The target is an ATP-binding protein from Actinospica, and the sequence used here may be a single domain of it.

Target sequence: MRDETTGDEGAGFTGPGGAAAQAPADKPADKPVEPESAELLPESEVFIEIPADRLFVVLARSAAVHLGAVLHLGITDVTDLRLAVDEACALFLLHPAFPDGGAIGLACRFAAYQEELRVTVRAPVPPGFAPDTEGIGWIMLGALVDDLAWTRQDGFGTVTLTKRFRQPRAT

Its site combines an exposed strand edge, E43 to P51, with a neighbouring helical face running from F56 to L71. F110, A112 and L117 lie on strands nearby. Every structure here is a prediction, and every statement about binding is inferred from those models without measurement.

The starting design is a 64-residue minibinder: IFFDDDGRLRVFDEDGDEVLVIDFRKFAQEKNHEIRIRVELDGDRIRIIYEENGEEEEFYIDRQ

A model of the two together, with the target as the first chain:
């Protein structure tokens, strides 16, 4: 007897009425990240939101080239930035778990600070979505930029790229 | 269709008409400069919402 389940109806089940709503993870534990100083106000910004389709990535790539040039990055740094933006977008678009063909967009933000350009690529992502940090795309991206981070919050994944200026902007 | 030229990004429709020019040179020349570009699929068209320092414009390109 060891149980009081005179259960009459066997499974004595108090309903799955409270479907388990899992709290979103605040931060994936699969990346090593050094906290940056909180600079709250960039000097200038470009924000680009496109459909999540390779056809439109050219807009973000072209913005990276033009912004790099007008910020007086060297030709090598402009080339690296372009490739980094391409690869950051590809981390979402080519990922097997990324939703195809939805109304979901990629949000790309270019923020110029006194000593660096900071770029974020952000999209809604399913639970458990993360870049393959052992993959060639991630390794290449880390080689193209000065800092690389992945964060996931509120159902959005964000890749953050940092390209430091060799000399601080004087404007 | 997107095409860049001489520090400006030029957007053309299928007829070859220039729809939008984005001049990134102002990004480096002005402090607190903000550009926002949103591209949406709108049925048979591509909708582009361009905002510069709070001034918003809307453009359309026919899809192929």
């Amino acid at each position: 007897m060891r149980d009081e389940t005179t259960g009459d109806e066997g499974a004595g089940f108090t309903g799955p009425g409270g479907a388990a709503a899992q709290a979103p993870a605040d931060k994936p534990a699969d990346k090593p990240v050094e906290p940056e100083s909180a600079e709250l106000l960039p000097e200038s910004e470009v924000f680009i939101e496109i459909p999540a389709d390779r056809l439109f990535v050219v807009l973000a790539r072209s913005a990276a080239v033009h912004l790099g040039a007008v910020l007086h990055l060297g030709i090598t740094d402009v080339t690296d930035l372009r490739l980094a933006v391409d690869e950051a977008c590809a981390l979402f678009l080519l990922h097997p778990a990324f939703p195809d063909g939805g109304a979901i967009g990629l949000a790309c933000r270019f923020a110029a600070y006194q000593e660096e350009l900071r770029v974020t690529v952000r999209a809604p992502v399913p639970p458990g979505f993360a870049p393959d940090t052992e993959g060639i795309g991630w390794i290449m991206l880390g080689a193209l930029v000065d800092d690389l981070a992945w964060t996931r919050q509120d159902g959005f994944g964000t890749v953050t790229l940092t390209k430091r200026f060799r000399q601080p902007r004087a404007t | 269709i997107f095409f860049d030229d001489d520090g400006r990004l030029r957007v053309f429709d299928e007829d070859g008409d220039e729809v939008l020019v984005i001049d990134f040179r102002k990004f480096a020349q002005e402090k607190n400069h903000e550009i926002r570009i949103r591209v949406e699929l709108d049925g048979d068209r591509i909708r582009i919402i361009y905002e510069e320092n709070g001034e918003e414009e809307e453009f359309y390109i026919d899809r192929q």

The binder's fourth strand pairs with the target's edge through backbone hydrogen bonds, while F24 and F27 on the binder's helix rest against target residues including V46 and L67. Each round mutates the incumbent, the best design so far, and is judged against it. Mutations always refer to the binder.

Round 1 makes I37R, and predicted affinity is far lower. The binder's I37 pairs with the backbone of target F47 and E49 and lays its side chain against I48. With arginine, no reliable complex is modelled, probably because a long, charged side chain is costly to bury there. The starting design remains the incumbent.

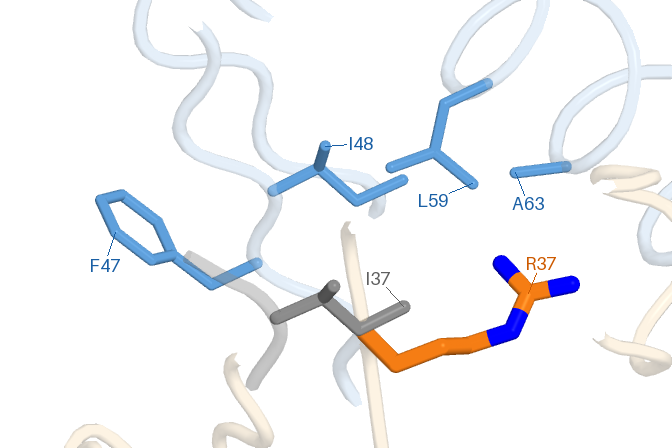
I37R overlaid near target F47, I48, L59 and A63, with the old side chain gray, the new one orange and target residues blue. Each close-up shows one of several predicted models, with close polar atoms joined by dashes; the discussion ignores those that don't recur across predictions.

Round 2, K31L+E34I+I37M+I46A, gives lower predicted affinity and is set aside. Methionine at 37 preserves the strand pairing and touches target L59 instead of I48, so this nonpolar substitute is at least accommodated. I34 meets target F47, but L31 gives up a salt bridge to target E43, and A46 no longer reaches target F56. Either loss could contribute.

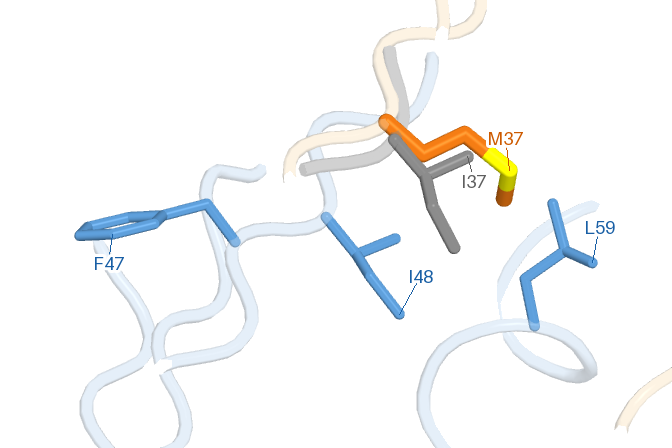
I37M beside target F47, I48 and L59.

Round 3 tests H33Q alone and leaves predicted affinity about the same. Glutamine retains the backbone pairing with target E45 and adds a hydrogen bond to S44, while the binder's F27 and E30 lose theirs to S44 and its R8 loses one to H66. The exchanges may roughly cancel, and the incumbent keeps its histidine.

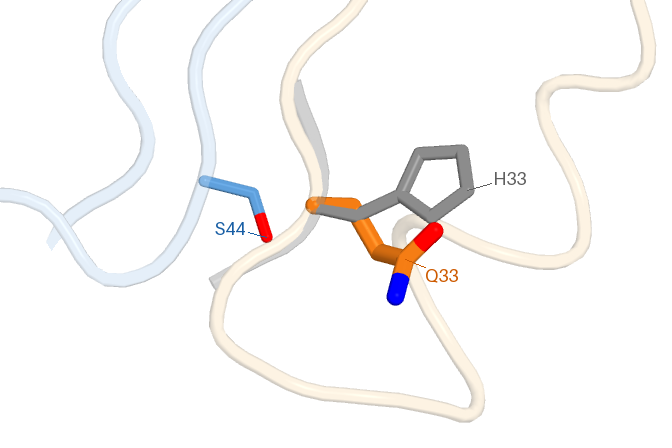
H33Q next to target S44.

With F2I+E30A+E34W+R38Q in round 4, predicted affinity is lower. The binder's F2 had covered target V58 and L59, which the smaller isoleucine fails to hold. A30 and Q38 keep their predecessors' contacts, W34 lies against target E45 in place of a like charge, and binder R36 gains a salt bridge to E49. The lost packing is a possible cause, though untested alone. None of these mutations is kept.

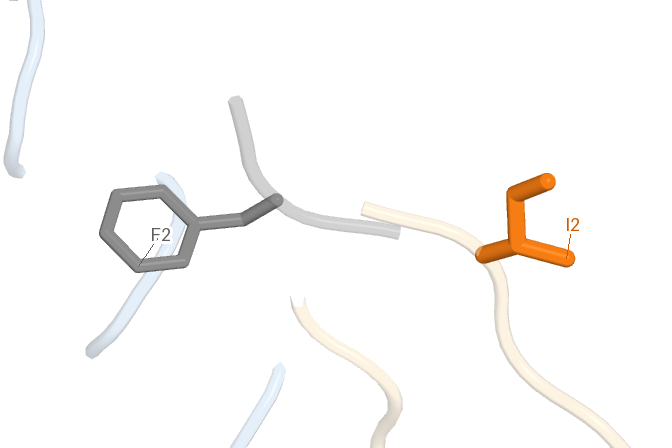
F2I in an overlay of the two binders, with no target residue close enough to draw.

Round 5 combines L9Q+F24Q+R25Y+I37N, and predicted affinity falls much lower. No convincing bound arrangement emerges. R25 only grazed the target, but the other mutations put polar amides on hydrophobic contacts: L9 against target S62 and H66, F24 against V46, A63, H66 and L67, and I37 against I48. Amides are hard to bury without hydrogen-bond partners, which may explain the result. The incumbent stands.

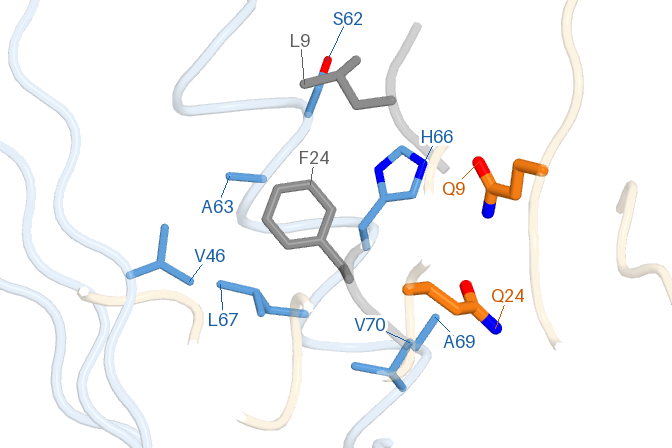
F24Q and L9Q overlaid near target V46, S62, A63, H66 and L67.

Round 6 brings I1S+G7Q+H33Y+I35A and much higher predicted affinity. S1 stays out of the interface, while Q7 reaches target V70. Y33 and A35 keep their backbone pairing, although alanine gives up contact with target V46. The binder shifts, so that its F27 now also reaches target F110 and L117, while its F2 leaves V58 and L59 and its L9 leaves S62. A smaller residue at 35 may let F27 settle deeper, but the credit belongs to the set. This variant becomes the incumbent.

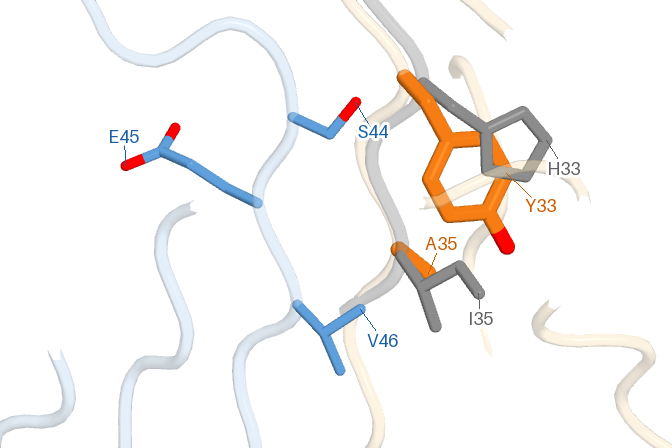
I35A and H33Y along target S44, E45 and V46.

For F3L+Q7M+F27W+V39A in round 7, predicted affinity is far lower, with no dependable placement of the binder. F27 had filled a pocket lined by target V46, L67, L71, F110, A112 and L117, where tryptophan may be too bulky. Alanine offers less than V39 did to target I50, P51 and F56, and the contacts of F3 with target H72 and Q7 with V70 are also at stake. The set is discarded.

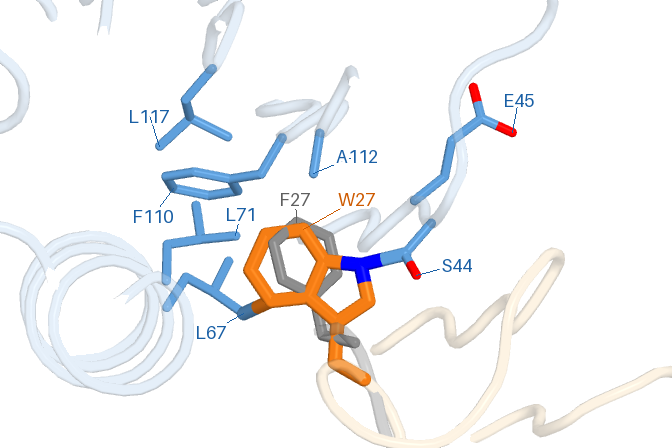
F27W among target L67, L71, F110, A112 and L117.

Round 8, F3Y+R36K+V39I+L41F, has lower predicted affinity and is not adopted. I39 adds target L59 to the contacts valine made, and F41 stays on target P51 and F56. However, Y3 loses target H72, and K36 keeps F47 but drops arginine's salt bridge to E49. Those losses may outweigh any benefit from the larger nonpolar groups.

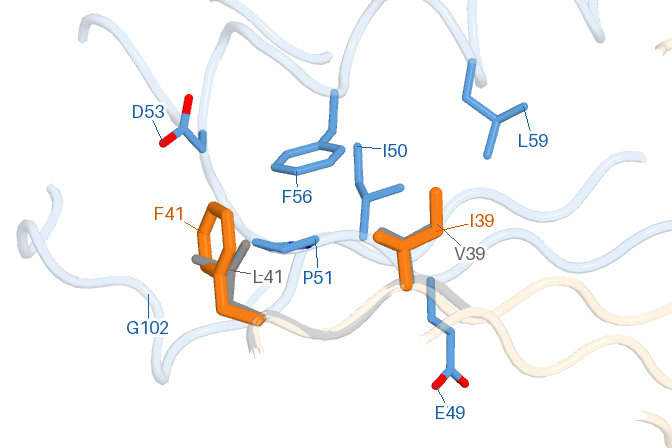
V39I and L41F near target I50, P51, F56 and L59.

Predicted affinity is far lower for round 9's F3G+L9S+R25M+I37K, which yields no trustworthy complex. Lysine puts a charge where I37 met target I48, recalling the arginine of round 1. Glycine and serine also strip away the side chains that touched target H72 and L59, and could weaken the binder's own sheet. R25 had little contact to lose. The round 6 design stays in place.

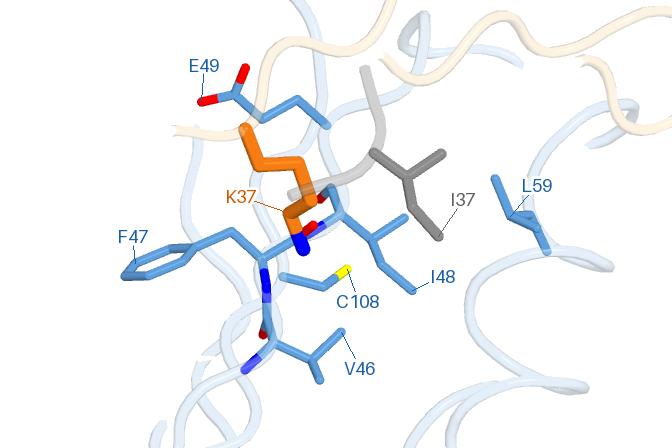
I37K overlaid near target V46, F47, I48 and L59.

Round 10 introduces F3K+F24A+F27Q+R38F, and predicted affinity is again far lower. The model finds no settled binding position. Both aromatic rings on the binder's helix are gone, F24 from target V46, H66 and L67 and F27 from its pocket. That is the likeliest cause, although the simultaneous changes beside target H72 and E49 prevent a firm assignment. The incumbent is unchanged.

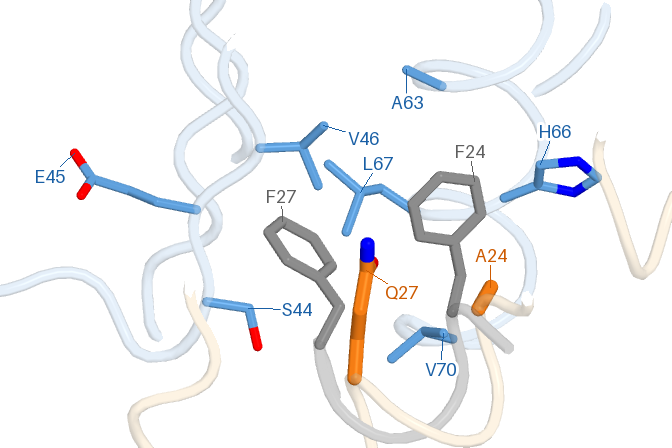
F27Q and F24A near target V46, H66, L67 and V70.

In round 11, F27Y+E34Q+A35S+L41R results in lower predicted affinity. Several polar contacts appear: Y27 hydrogen-bonds to the backbone of target F110 and A112, Q34 bonds to E45, and R41 forms a salt bridge with D53. S35 keeps the strand pairing. Yet Y27 trades target L117 for V70, Q34 leaves F47, and R41 leaves P51. The new bonds may not repay the lost packing and the cost of removing water from polar groups. The set is dropped.

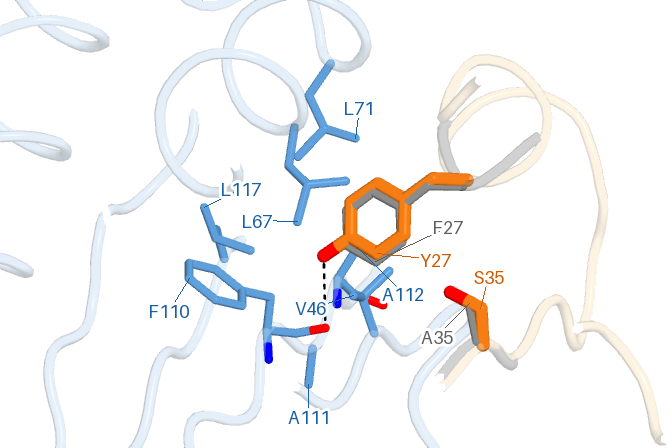
F27Y and A35S near target V46, L71, F110, A112 and L117.

Round 12 makes the single mutation D4F, and predicted affinity is higher. In the incumbent, aspartate has no lasting contact with the target. Phenylalanine spreads across target L59, S62, A63 and H66, while the binder's F2 returns to L59 and its Q7 gains a hydrogen bond to H66. The ring appears to cover helical surface that a short, charged side chain could not use. D4F is carried forward.

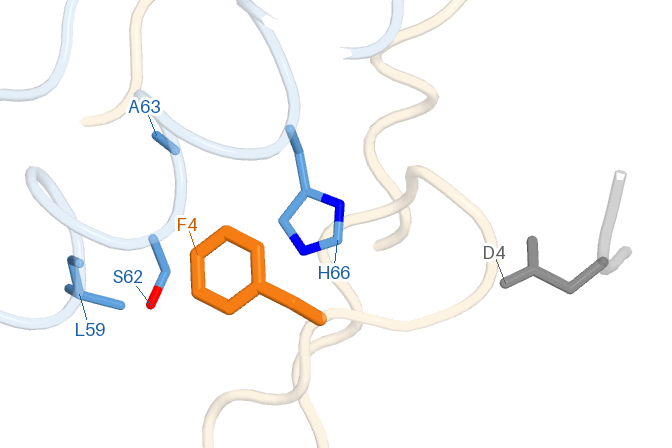
D4F in an overlay of the two binders, beside target L59, S62, A63 and H66.

Y33S, alone in round 13, leaves predicted affinity far lower. Serine keeps the backbone pairing with target E45, so the local contacts do not explain the drop. Elsewhere, binder F24 and A28 gain packing, but F4 loses target A63, Q7 its bond to H66, and F27 its packing against S44. A larger side chain at 33 may help position the binder, which would also fit the earlier tolerance of both histidine and glutamine. Tyrosine stays.

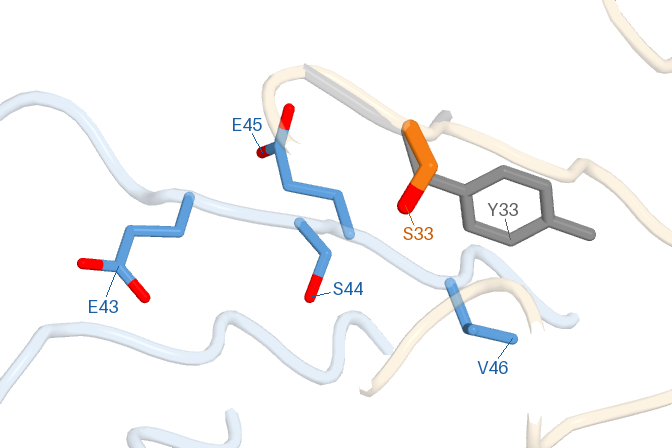
Y33S beside target E43, S44, E45 and V46.

Round 14 applies D17N+E34T+V39I+D62L and reaches higher predicted affinity. Binder positions 17 and 62 have no stable target contact before or after. T34 only brushes target E45 and F47, but removes a negative charge from beside E45. I39 holds target P51 and F56 while losing I50. Removing three acidic residues may ease repulsion from the target's acidic edge, although other sets that replaced E34, or included V39I, did worse. All four mutations enter the incumbent.

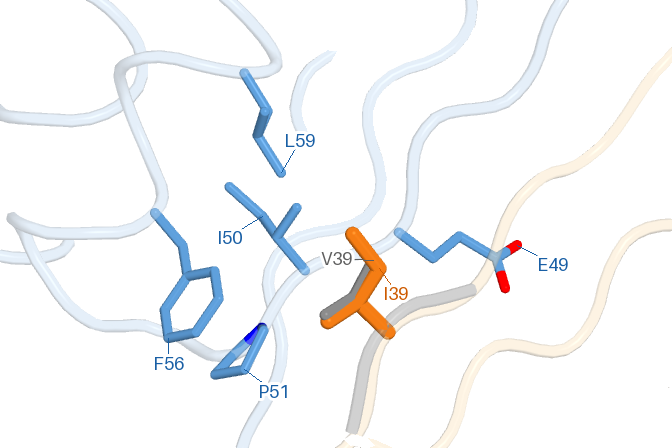
V39I near target I50, P51, F56 and L59.

Round 15 tests F24E, for which predicted affinity is much lower. Phenylalanine lay against target H66 and L67. Glutamate hydrogen-bonds to H66 and touches V70 but leaves L67, while binder Q7 loses its hold on H66 and V70 and binder F4 loses A63. The site seems to need nonpolar bulk here, in keeping with the earlier sets containing glutamine or alanine. F24 is retained.

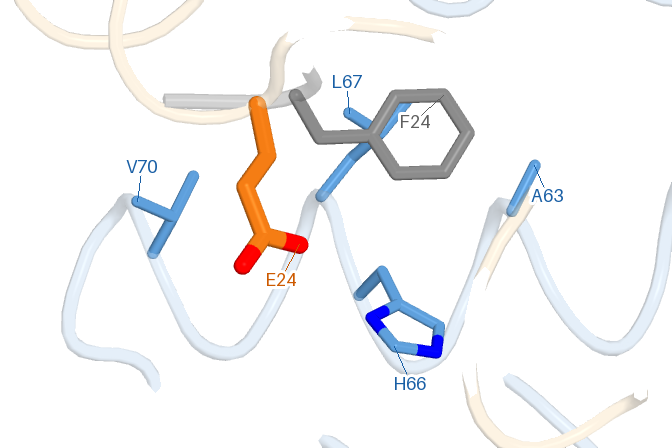
F24E near target A63, H66, L67 and V70.

Round 16, F2I+R25S+E30D+L41E, gives far lower predicted affinity. I2 still touches target L59, and positions 25 and 30 remain marginal. E41 stays against target P51 and F56, but brings a negative charge onto that nonpolar patch and close to target D53, a plausible penalty. Despite some added packing by the binder's helix, its Q7 loses the bond to H66 and its I37 loses I48. The incumbent holds.

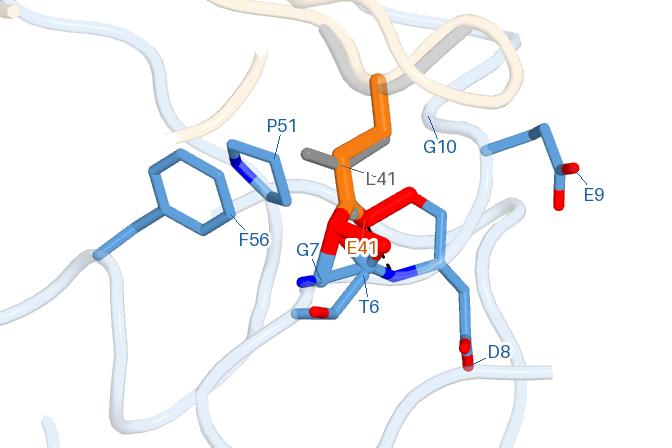
L41E in an overlay of the two binders, near target P51 and F56.

The best design overall comes from round 14. It carries I1S+D4F+G7Q+D17N+H33Y+E34T+I35A+V39I+D62L, with a confidently modelled interface and much higher predicted affinity than the start.

Final sequence: SFFFDDQRLRVFDEDGNEVLVIDFRKFAQEKNYTARIRIELDGDRIRIIYEENGEEEEFYILRQ

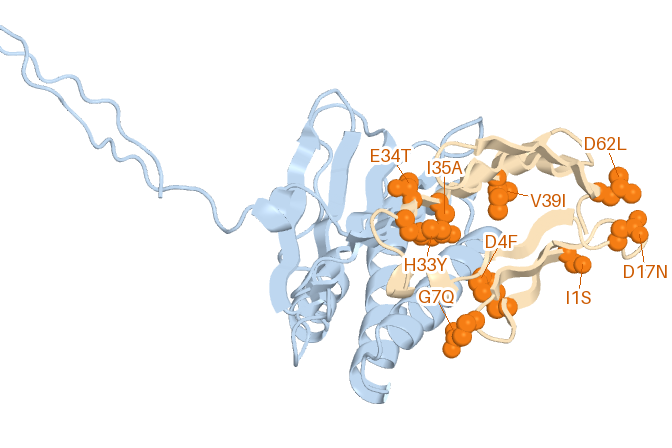
The whole final complex, with the target pale blue, the binder pale orange and side chains that differ from the start as orange spheres.

The predictions favor a binder that pairs its backbone with the target's edge from E43 to E49 and covers the adjoining helix with hydrophobic side chains. On the binder's pairing strand, they favor a sizeable residue such as tyrosine at 33, alanine at 35 in that setting, arginine at 36 facing target E49, and isoleucine at 37 against I48. Nonpolar residues at binder positions 39, 41 and 46 cover the patch around target P51 and F56. Phenylalanine is favored at binder position 27 for the pocket reaching target F110 and L117, at 24 against H66 and L67, and at 4 across the helix from L59 to H66, supported by F2 on L59 and Q7 on H66 and V70.

The clearest things to avoid, each isolated by a single mutation, are arginine at binder position 37, glutamate at 24 and serine at 33. Combined mutations also argue, less firmly, against other polar residues at 37, larger or more polar replacements for F27, and charge at 41. In these models, an added hydrogen bond or salt bridge is poor compensation for lost hydrophobic packing.